# Side-chain swaps in a minibinder against a Mesoterricola histidine kinase

The target was a histidine kinase from Mesoterricola sediminis, possibly just one domain of it. Its binding site spanned helices and adjoining loops, mixing hydrophobic side chains with several arginines.

Target sequence: MHDLANVLAGVQGVADLTPEGAPLSPRNRARLEAVLAEGQALLGRARHLAMGTLPEGAAEPGEDWRARLAGELRPMALLYRAPVEVEALPGPGPDTWPGDLLRSFARSAARQLLPYAREGLRIQTRAAEGAWELRFTPAPTLPEALQPAGEVRAGQPLDINARWTQRVAGALGLTLVQDGEGLTCRIPRP

Starting 65-residue minibinder: MPLSLNLIALGSDVIFFAEAEDEEEAERIARRILRRHGRPVIVRVYDRDDDDSNDALDEFEVEPD

Structure prediction before any mutation:
């Protein structure tokens, strides 16, 4: 309910900023699109949690995987007024990435880091030996969505994004290391 | 000058939008959010009329006393 109320507040915010009778500005259209995209993602996560399922997807070439992640993050980047860049670092492993599950984690982590990324968020991808590595910069704190969310807060009985992030991190078997400047996620590859 | 605000209660995945006439009003809005949420609030201040810029005019944080 809290997460849904946040989506509705976002829609109301766009309406409040739009002059009466005026067409949507490009920025307000982008804000509306971002809020709607977040609402759809939220419903998808809630459905997976309720059904006990995970998103499935075939392995993808790294270039396509990164481009799709960048596209998925573009509405958030516009909303936070912060560019998001997704780039490849050289690595010894094949540049073939798992599809929807890892991208869902990366999107959730980026969402939690964007408030701290005044000048932009960089996501570096590396296909290491035996692992996929993601590094998010800046990451001055561990994102709250990556922490356990086992308790109801006052008036907010469900936190879908935190439960989803934990569920996906567990399914991936990932580890996290924060070093004060960035967050590095290492995902073992089968 | 008229300002556009992005306000973020830390630890939240929600961003608040508001307009203000000056930074004094921006701080009052941020403190209202702080009282409601009990969390520090980052305020990023933009020129309302500069819709294409990602460059904030100012950024400040309001914290519980």
């Amino acid at each position: 309910m809290h997460d849904l109320a946040n989506v509705l507040a976002g829609v109301q915010g766009v309406a409040d900023l739009t002059p009466e009778g005026a067409p949507l500005s490009p920025r307000n259209r982008a804000r509306l699109e971002a809020v709607l995209a977040e609402g759809q993602a939220l419903l998808g996560r809630a459905r997976h949690l309720a059904m006990g399922t995970l998103p499935e997807g075939a392995a993808e070439p790294g270039e396509d995987w990164r481009a799709r992640l960048a596209g998925e993050l573009r509405p958030m980047a516009l909303l936070y007024r912060a560019p998001v860049e997704v780039e490849a670092l050289p690595g010894p492993g094949p540049d073939t990435w798992p599809g929807d599950l890892l991208r869902s984690f990366a999107r959730s982590a980026a969402r939690q880091l964007l408030p701290y990324a005044r000048e932009g968020l960089r996501i570096q991808t590396r296909a290491a030996e035996g692992a996929w590595e993601l590094r998010f910069t800046p990451a001055p704190t561990l994102p709250e969505a990556l922490q356990p969310a086992g308790e109801v807060r006052a008036g907010q009985p469900l936190d879908i994004n935190a439960r989803w992030t934990q569920r996906v991190a567990g399914a991936l078997g990932l580890t996290l290391v924060q070093d004060g400047e960035g967050l590095t996620c290492r995902i073992p590859r089968p | 000058m008229p300002l556009s605000l992005n306000l973020i209660a830390l630890g939240s995945d929600v961003i608040f939008f508001a307009e203000a006439e000056d930074e004094e009003e921006a701080e009052r809005i941020a403190r209202r959010i702080l009282r409601r949420h009990g969390r520090p609030v980052i305020v990023r201040v933009y020129d309302r009329d500069d819709d294409d810029s990602n460059d904030a005019l100012d950024e400040f944080e309001v914290e519980p006393d």

All structures and binding outcomes here were computed, not measured. Each mutant was built on the working design, the best binder up to that point, and compared with it.

## 1. D13E + N54Q

All told, D13E + N54Q was predicted to bind about as well as the starting design. Binder loop residue Asp13 had formed a salt bridge with target Arg111 and a hydrogen bond with Asn161. The longer glutamate instead met target Gln112 and made a backbone hydrogen bond with Tyr80, possibly an even trade. Binder Gln54 still rested on target Arg81. Neither swap was kept.

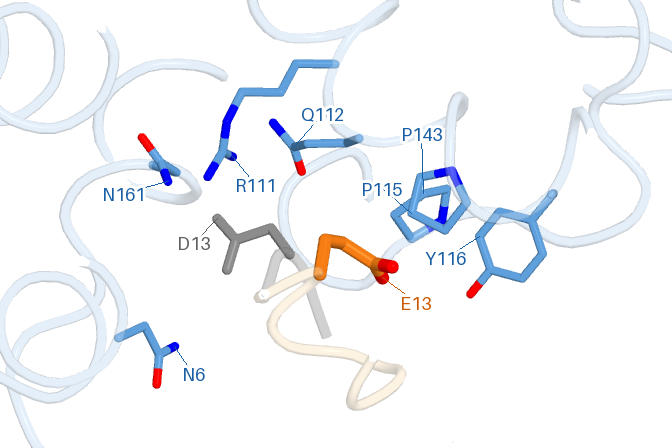
D13E near target Arg111, Gln112 and Asn161, with the old side chain gray, the new one orange and target residues blue. The close-ups each come from a single predicted structure, whose polar contacts are dashed; the text counts only contacts that most of the models share.

## 2. G11L + D13N + F17H

The modelled interface of G11L + D13N + F17H was likely on a par with the working design's. Binder Asn13 gave up the salt bridge but hydrogen-bonded to target Arg111's backbone, while binder Leu11 only grazed the target. On the second strand, Phe17 had covered target Leu17, Arg31 and Leu79; the smaller, more polar histidine retained only Arg31. These losses had no clear net cost, and the working design stood.

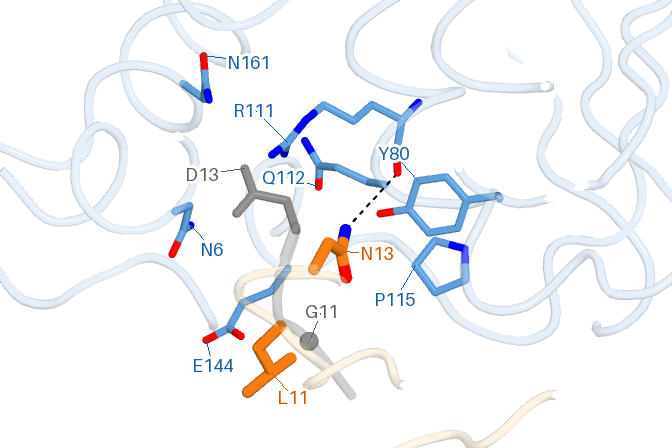
D13N and G11L with target Tyr80, Arg111, Pro115 and Glu144.

## 3. E19M + Y46W

In the model, E19M + Y46W appeared to have little effect on binding. Binder Met19 lay against target Leu17 as glutamate had, and Trp46, on the third strand, took over tyrosine's contact with target Arg81. The more hydrophobic side chains found no new partners and were not adopted.

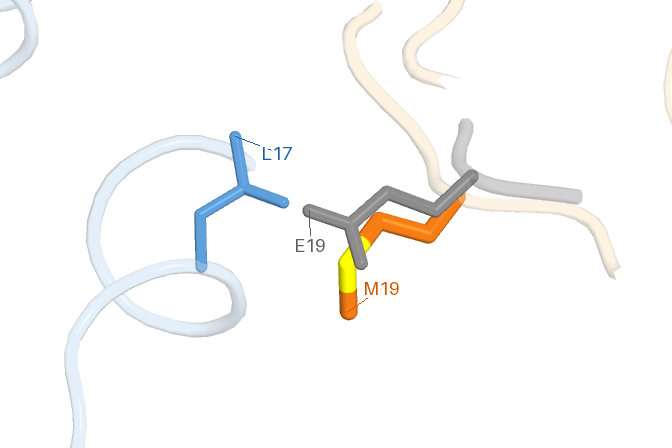
E19M beside target Leu17.

## 4. I8R + D13A + R44L

With I8R + D13A + R44L, predicted binding declined. No reliable pose emerged, so only the old contacts offered clues. Binder Ile8, on the first strand, had nestled against target Tyr80 and Pro115, a plausibly poor place for a charge. Leucine could not reproduce the hydrogen bond from Arg44's side chain to target Pro115's backbone, nor alanine Asp13's salt bridge. The causes could not be separated, and the mutant was dropped.

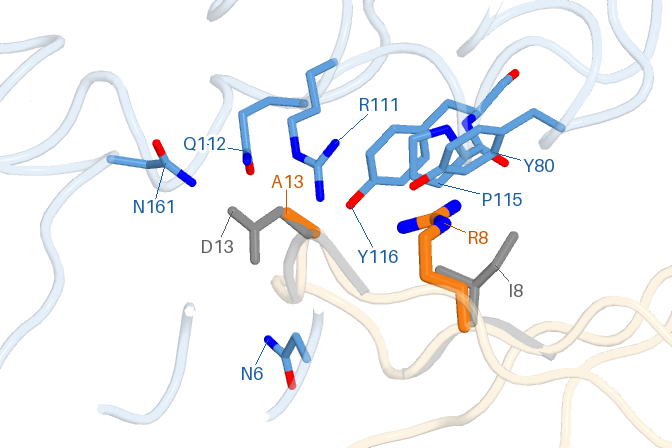
D13A and I8R laid onto the earlier design's pose, near target Tyr80, Arg111 and Pro115.

## 5. S12G + N54T + E59V

According to the prediction, S12G + N54T + E59V bound better than the working design, and replaced it. Binder Ser12 had lacked a steady contact, whereas Gly12 made a backbone hydrogen bond with target Arg111, perhaps because glycine let the loop bend differently. Binder Val59, on the fourth strand, stayed against target Arg118 without glutamate's salt bridge, while Thr54 loosened its contact with target Arg81. Binder Ile42 also gained target Pro115. No single swap could be credited.

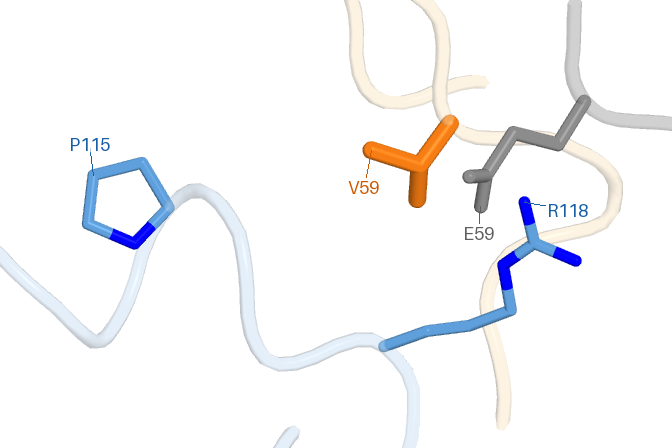
E59V with target Pro115 and Arg118.

## 6. Y46F + D52E + D55T

Overall, Y46F + D52E + D55T was predicted to bind far more strongly, and became the working design. Binder Phe46 stayed on target Arg81 but lost tyrosine's hydrogen bond to the Tyr80 backbone. Binder loop positions 52 and 55 only brushed the target, before and after. Removing a negative charge near target Glu119 may have helped, but the contacts did not explain so large a gain.

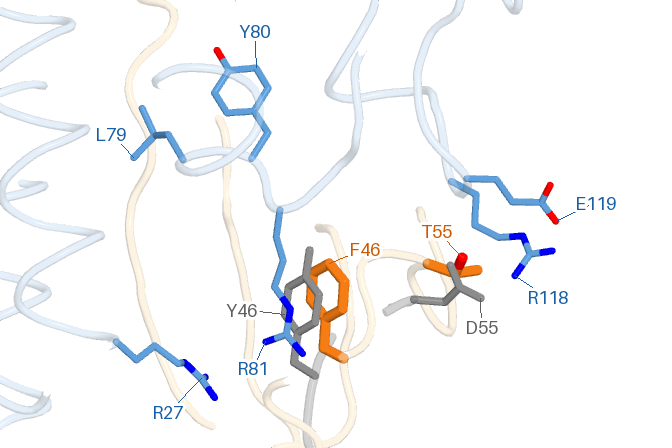
Y46F and D55T with target Tyr80, Arg81, Arg118 and Glu119.

## 7. S4W + I15L + F46W

The predicted interface of S4W + I15L + F46W was likely far worse than the working design's. Binder Trp4 replaced serine's hydrogen bonds to target Arg27 and Arg31 with packing against Leu17 and Arg31. Binder Leu15 left target Leu79 and Tyr80, where isoleucine had sat, while Trp46 reached Tyr80 as well as Arg81. Tryptophan at 46 had been tolerated in mutant 3, which cast more suspicion on the other swaps. All were discarded.

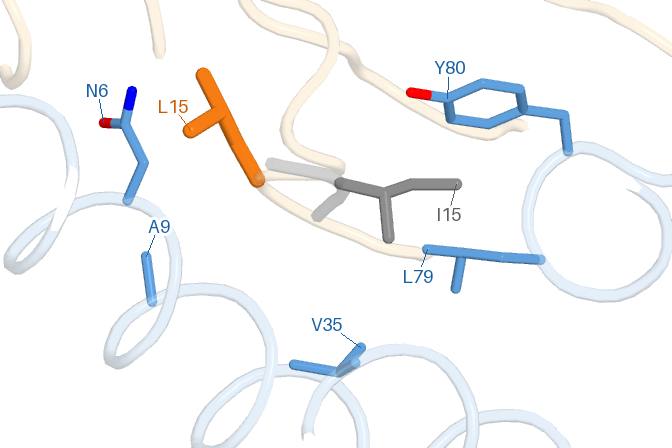
I15L with target Leu79 and Tyr80.

## 8. D13E + E52K

D13E + E52K appeared to leave computed binding about the same. Binder Glu13 kept the hydrogen bond to target Asn161 and added one to Asn6, but approached the like-charged Asp3, possibly cancelling the benefit. Binder position 52 remained at the edge of target Arg81 despite its reversed charge. Neither swap was carried forward.

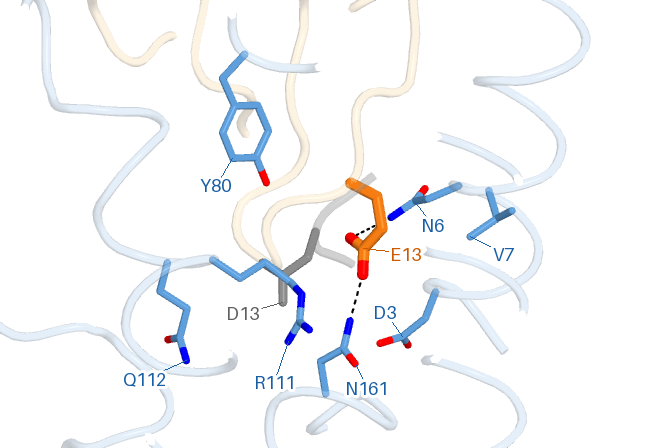
D13E among target Asp3, Asn6 and Asn161.

## 9. F17W + E23Y + T55E

F17W + E23Y + T55E brought a decline in predicted binding and was set aside. Binder Trp17 spread onto target Gly10, Gly13 and Leu17 while losing Val35, and helix position 23 still had no steady contact. Binder Glu55 put a negative charge against target Glu119. Repulsion there would fit mutant 6, although the bulkier ring could also have been responsible.

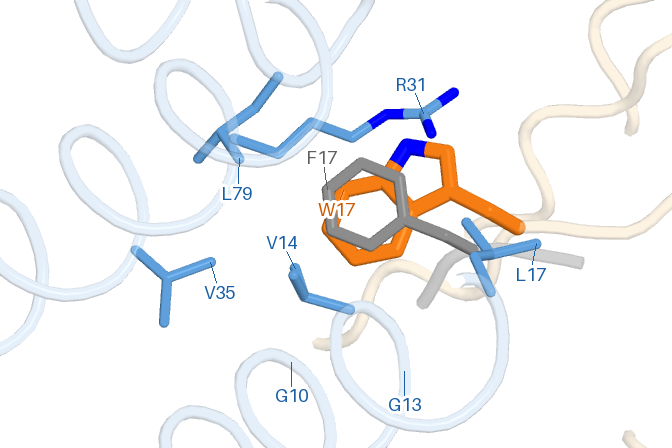
F17W with target Gly10, Gly13, Val14, Leu17, Arg31 and Leu79.

## 10. I42L + R44I + E52R

According to the prediction, I42L + R44I + E52R bound far worse, with no dependable pose, and was rejected. In the working design, third-strand Ile42 lay on target Pro115 and Tyr116, and Arg44 hydrogen-bonded to the backbone of target Tyr80, Arg81, Leu114, Pro115 and Ala117. An isoleucine side chain can donate no such bonds. Since binder position 52 was peripheral and had tolerated lysine, losing Arg44 seemed the likeliest cause, as it might have been in mutant 4.

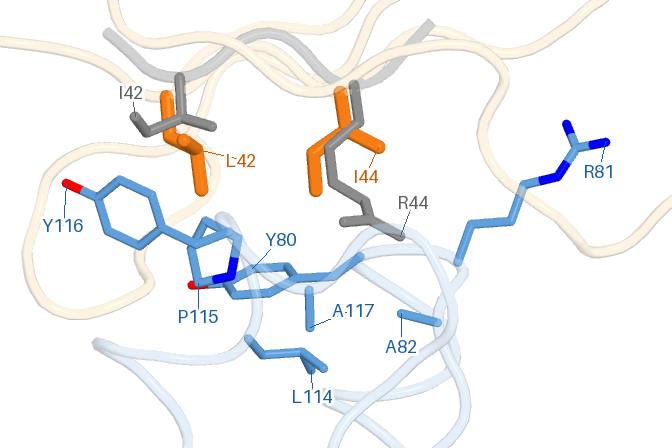
R44I and I42L laid onto the earlier design's pose, near target Tyr80, Arg81, Pro115 and Tyr116.

## 11. I42N + A56Q

All told, I42N + A56Q was predicted to bind far more weakly and was not kept. Polar Asn42 largely lost isoleucine's hydrophobic contact with target Pro115 and Tyr116. Binder loop residue Ala56 had hydrogen-bonded backbone to backbone with target Arg118, which glutamine only skimmed. Binder Ile8 and Ile15 also lost packing, suggesting that the disturbance had spread.

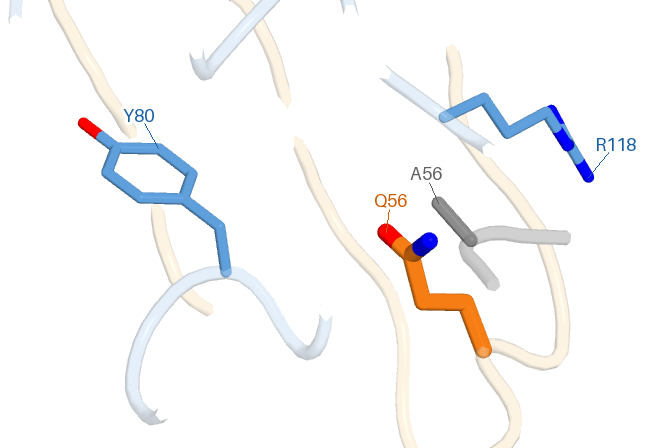
A56Q with target Tyr80 and Arg118.

## 12. A56G + E61M

The modelled interface of A56G + E61M was likely much poorer, so the working design stayed. Binder Gly56 also lost the backbone bonds with target Arg118, and Met61 gave up glutamate's faint contact with target Tyr116. Alanine may have held the loop in a shape that neither flexible glycine nor bulkier glutamine supported, though neither swap was tested alone.

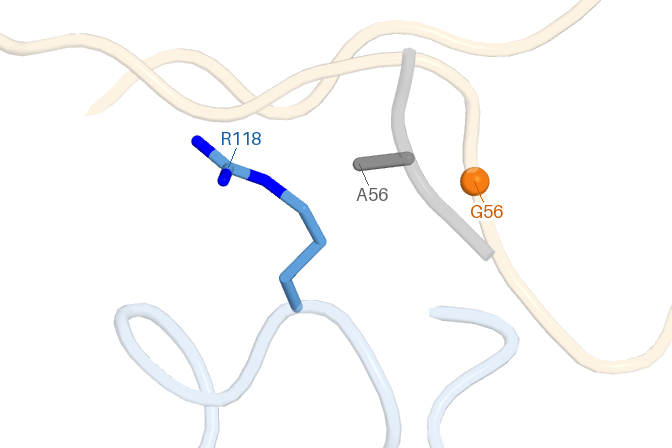
A56G beside target Arg118.

## 13. G11F + E24A + T55V

G11F + E24A + T55V appeared to make little difference to predicted binding. Binder Phe11 settled against target Asp159 and Val55 against Glu119, while helix position 24 stayed out of steady contact. Nonpolar groups resting on carboxylates probably offered little, and the swaps were left behind.

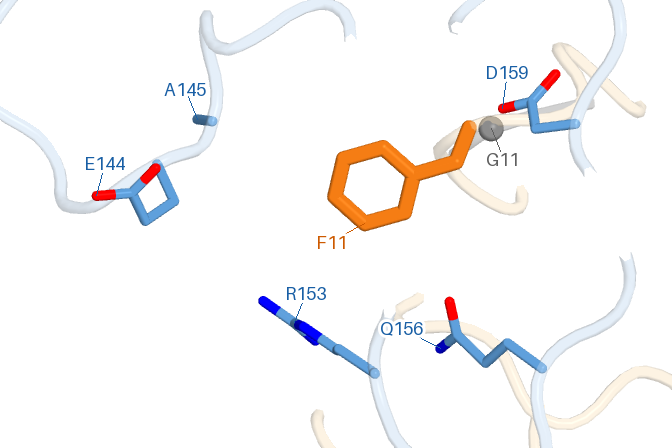
G11F with target Glu144, Arg153 and Asp159.

## 14. L10Q + E19Q

With L10Q + E19Q, predicted binding improved, and this mutant became the working design. Binder Gln10 only grazed target Tyr116, like the leucine before it, and Gln19 lost contact with target Leu17. Elsewhere, binder Val59 and Glu61 gained packing on target Tyr116, and Phe17 moved from target Val35 and Leu79 to Leu17. The swapped residues' own contacts did not explain the gain, so it may have been indirect.

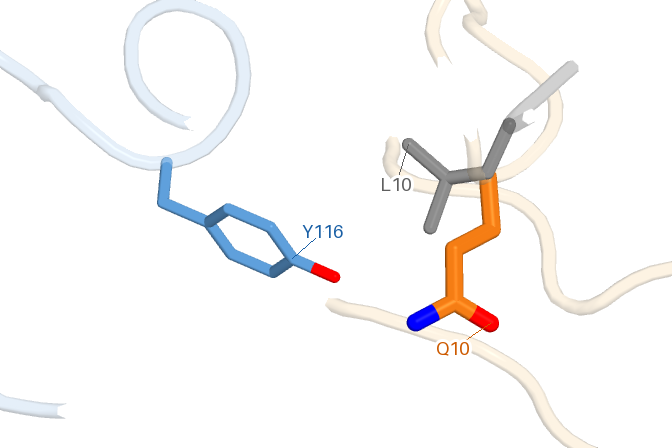
L10Q beside target Tyr116.

## 15. I8V + I15L + E63D

According to the prediction, I8V + I15L + E63D bound worse and was dropped. The smaller binder Val8 still touched target Tyr80 and Pro115, but Leu15 slipped off target Leu79 and Tyr80, as in mutant 7. Binder position 63 had no steady partner either way. Binder Arg44 lost its packing on target Tyr80 and its bond to the Arg118 backbone.

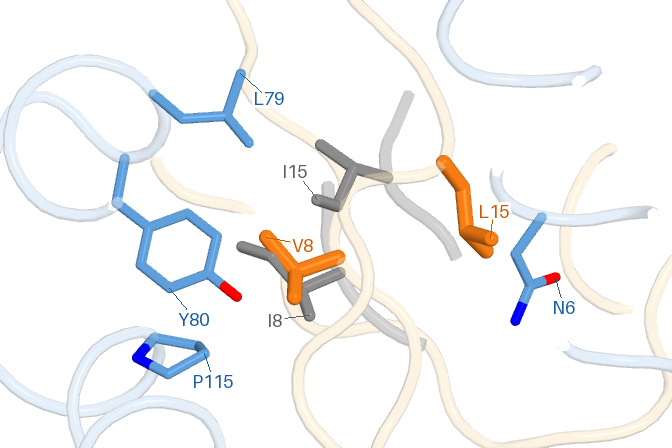
I15L and I8V with target Asn6, Leu79, Tyr80 and Pro115.

## 16. I8V + I15L

I8V + I15L was predicted to bind more weakly, so the decline did not require E63D. Binder Val8 and Leu15 both kept the isoleucines' partners this time, yet Arg44 lost the same contacts as in mutant 15. The two isoleucines may have fitted around target Tyr80 in a way that also seated Arg44. The pair was rejected.

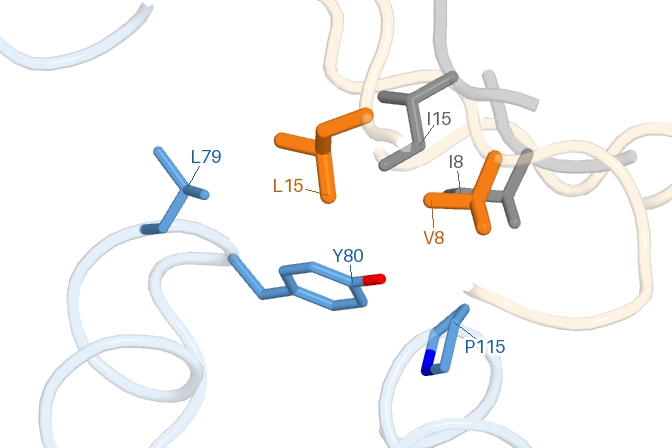
I15L and I8V with target Leu79, Tyr80 and Pro115.

## The resulting design

The best design was mutant 14, carrying L10Q + S12G + E19Q + Y46F + D52E + N54T + D55T + E59V. It had a confidently modelled interface and was predicted to bind far better than the start.

Final sequence: MPLSLNLIAQGGDVIFFAQAEDEEEAERIARRILRRHGRPVIVRVFDRDDDESTTALDVFEVEPD

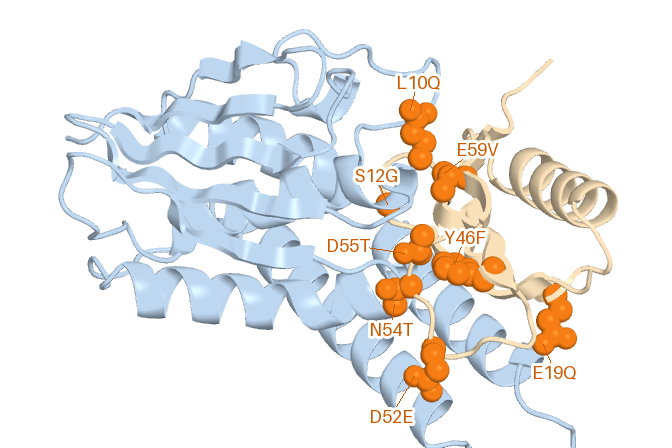
The whole final complex, with the target pale blue, the binder pale orange and side chains that differ from the start as orange spheres.

## What the target wants from a binder

The predictions favored arginine at binder position 44, donating hydrogen bonds to the target backbone at Tyr80, Arg81, Leu114, Pro115, Ala117 and Arg118. They favored isoleucines at binder positions 8, 15 and 42, covering target Leu79, Tyr80, Pro115 and Tyr116, and alanine at 56, with its backbone paired to target Arg118. Every mutant altering one of these fared worse, though always with accompanying swaps.

The best design also placed phenylalanine at 46 against target Arg81, phenylalanine at 17 against target Leu17 and Arg31, and glycine in the loop at 12. Binder positions 11, 13 and 52 were more forgiving, and the salt bridges from 13 and 59 seemed dispensable.

The predictions argued against polar or charged replacements for the isoleucines, against even the conservative I8V + I15L pair, and against an aliphatic residue at 44. More tentatively, they favored a neutral residue at 55 over an acid facing target Glu119. Extra bulk at binder positions 4, 11, 17 or 46 brought no evident benefit.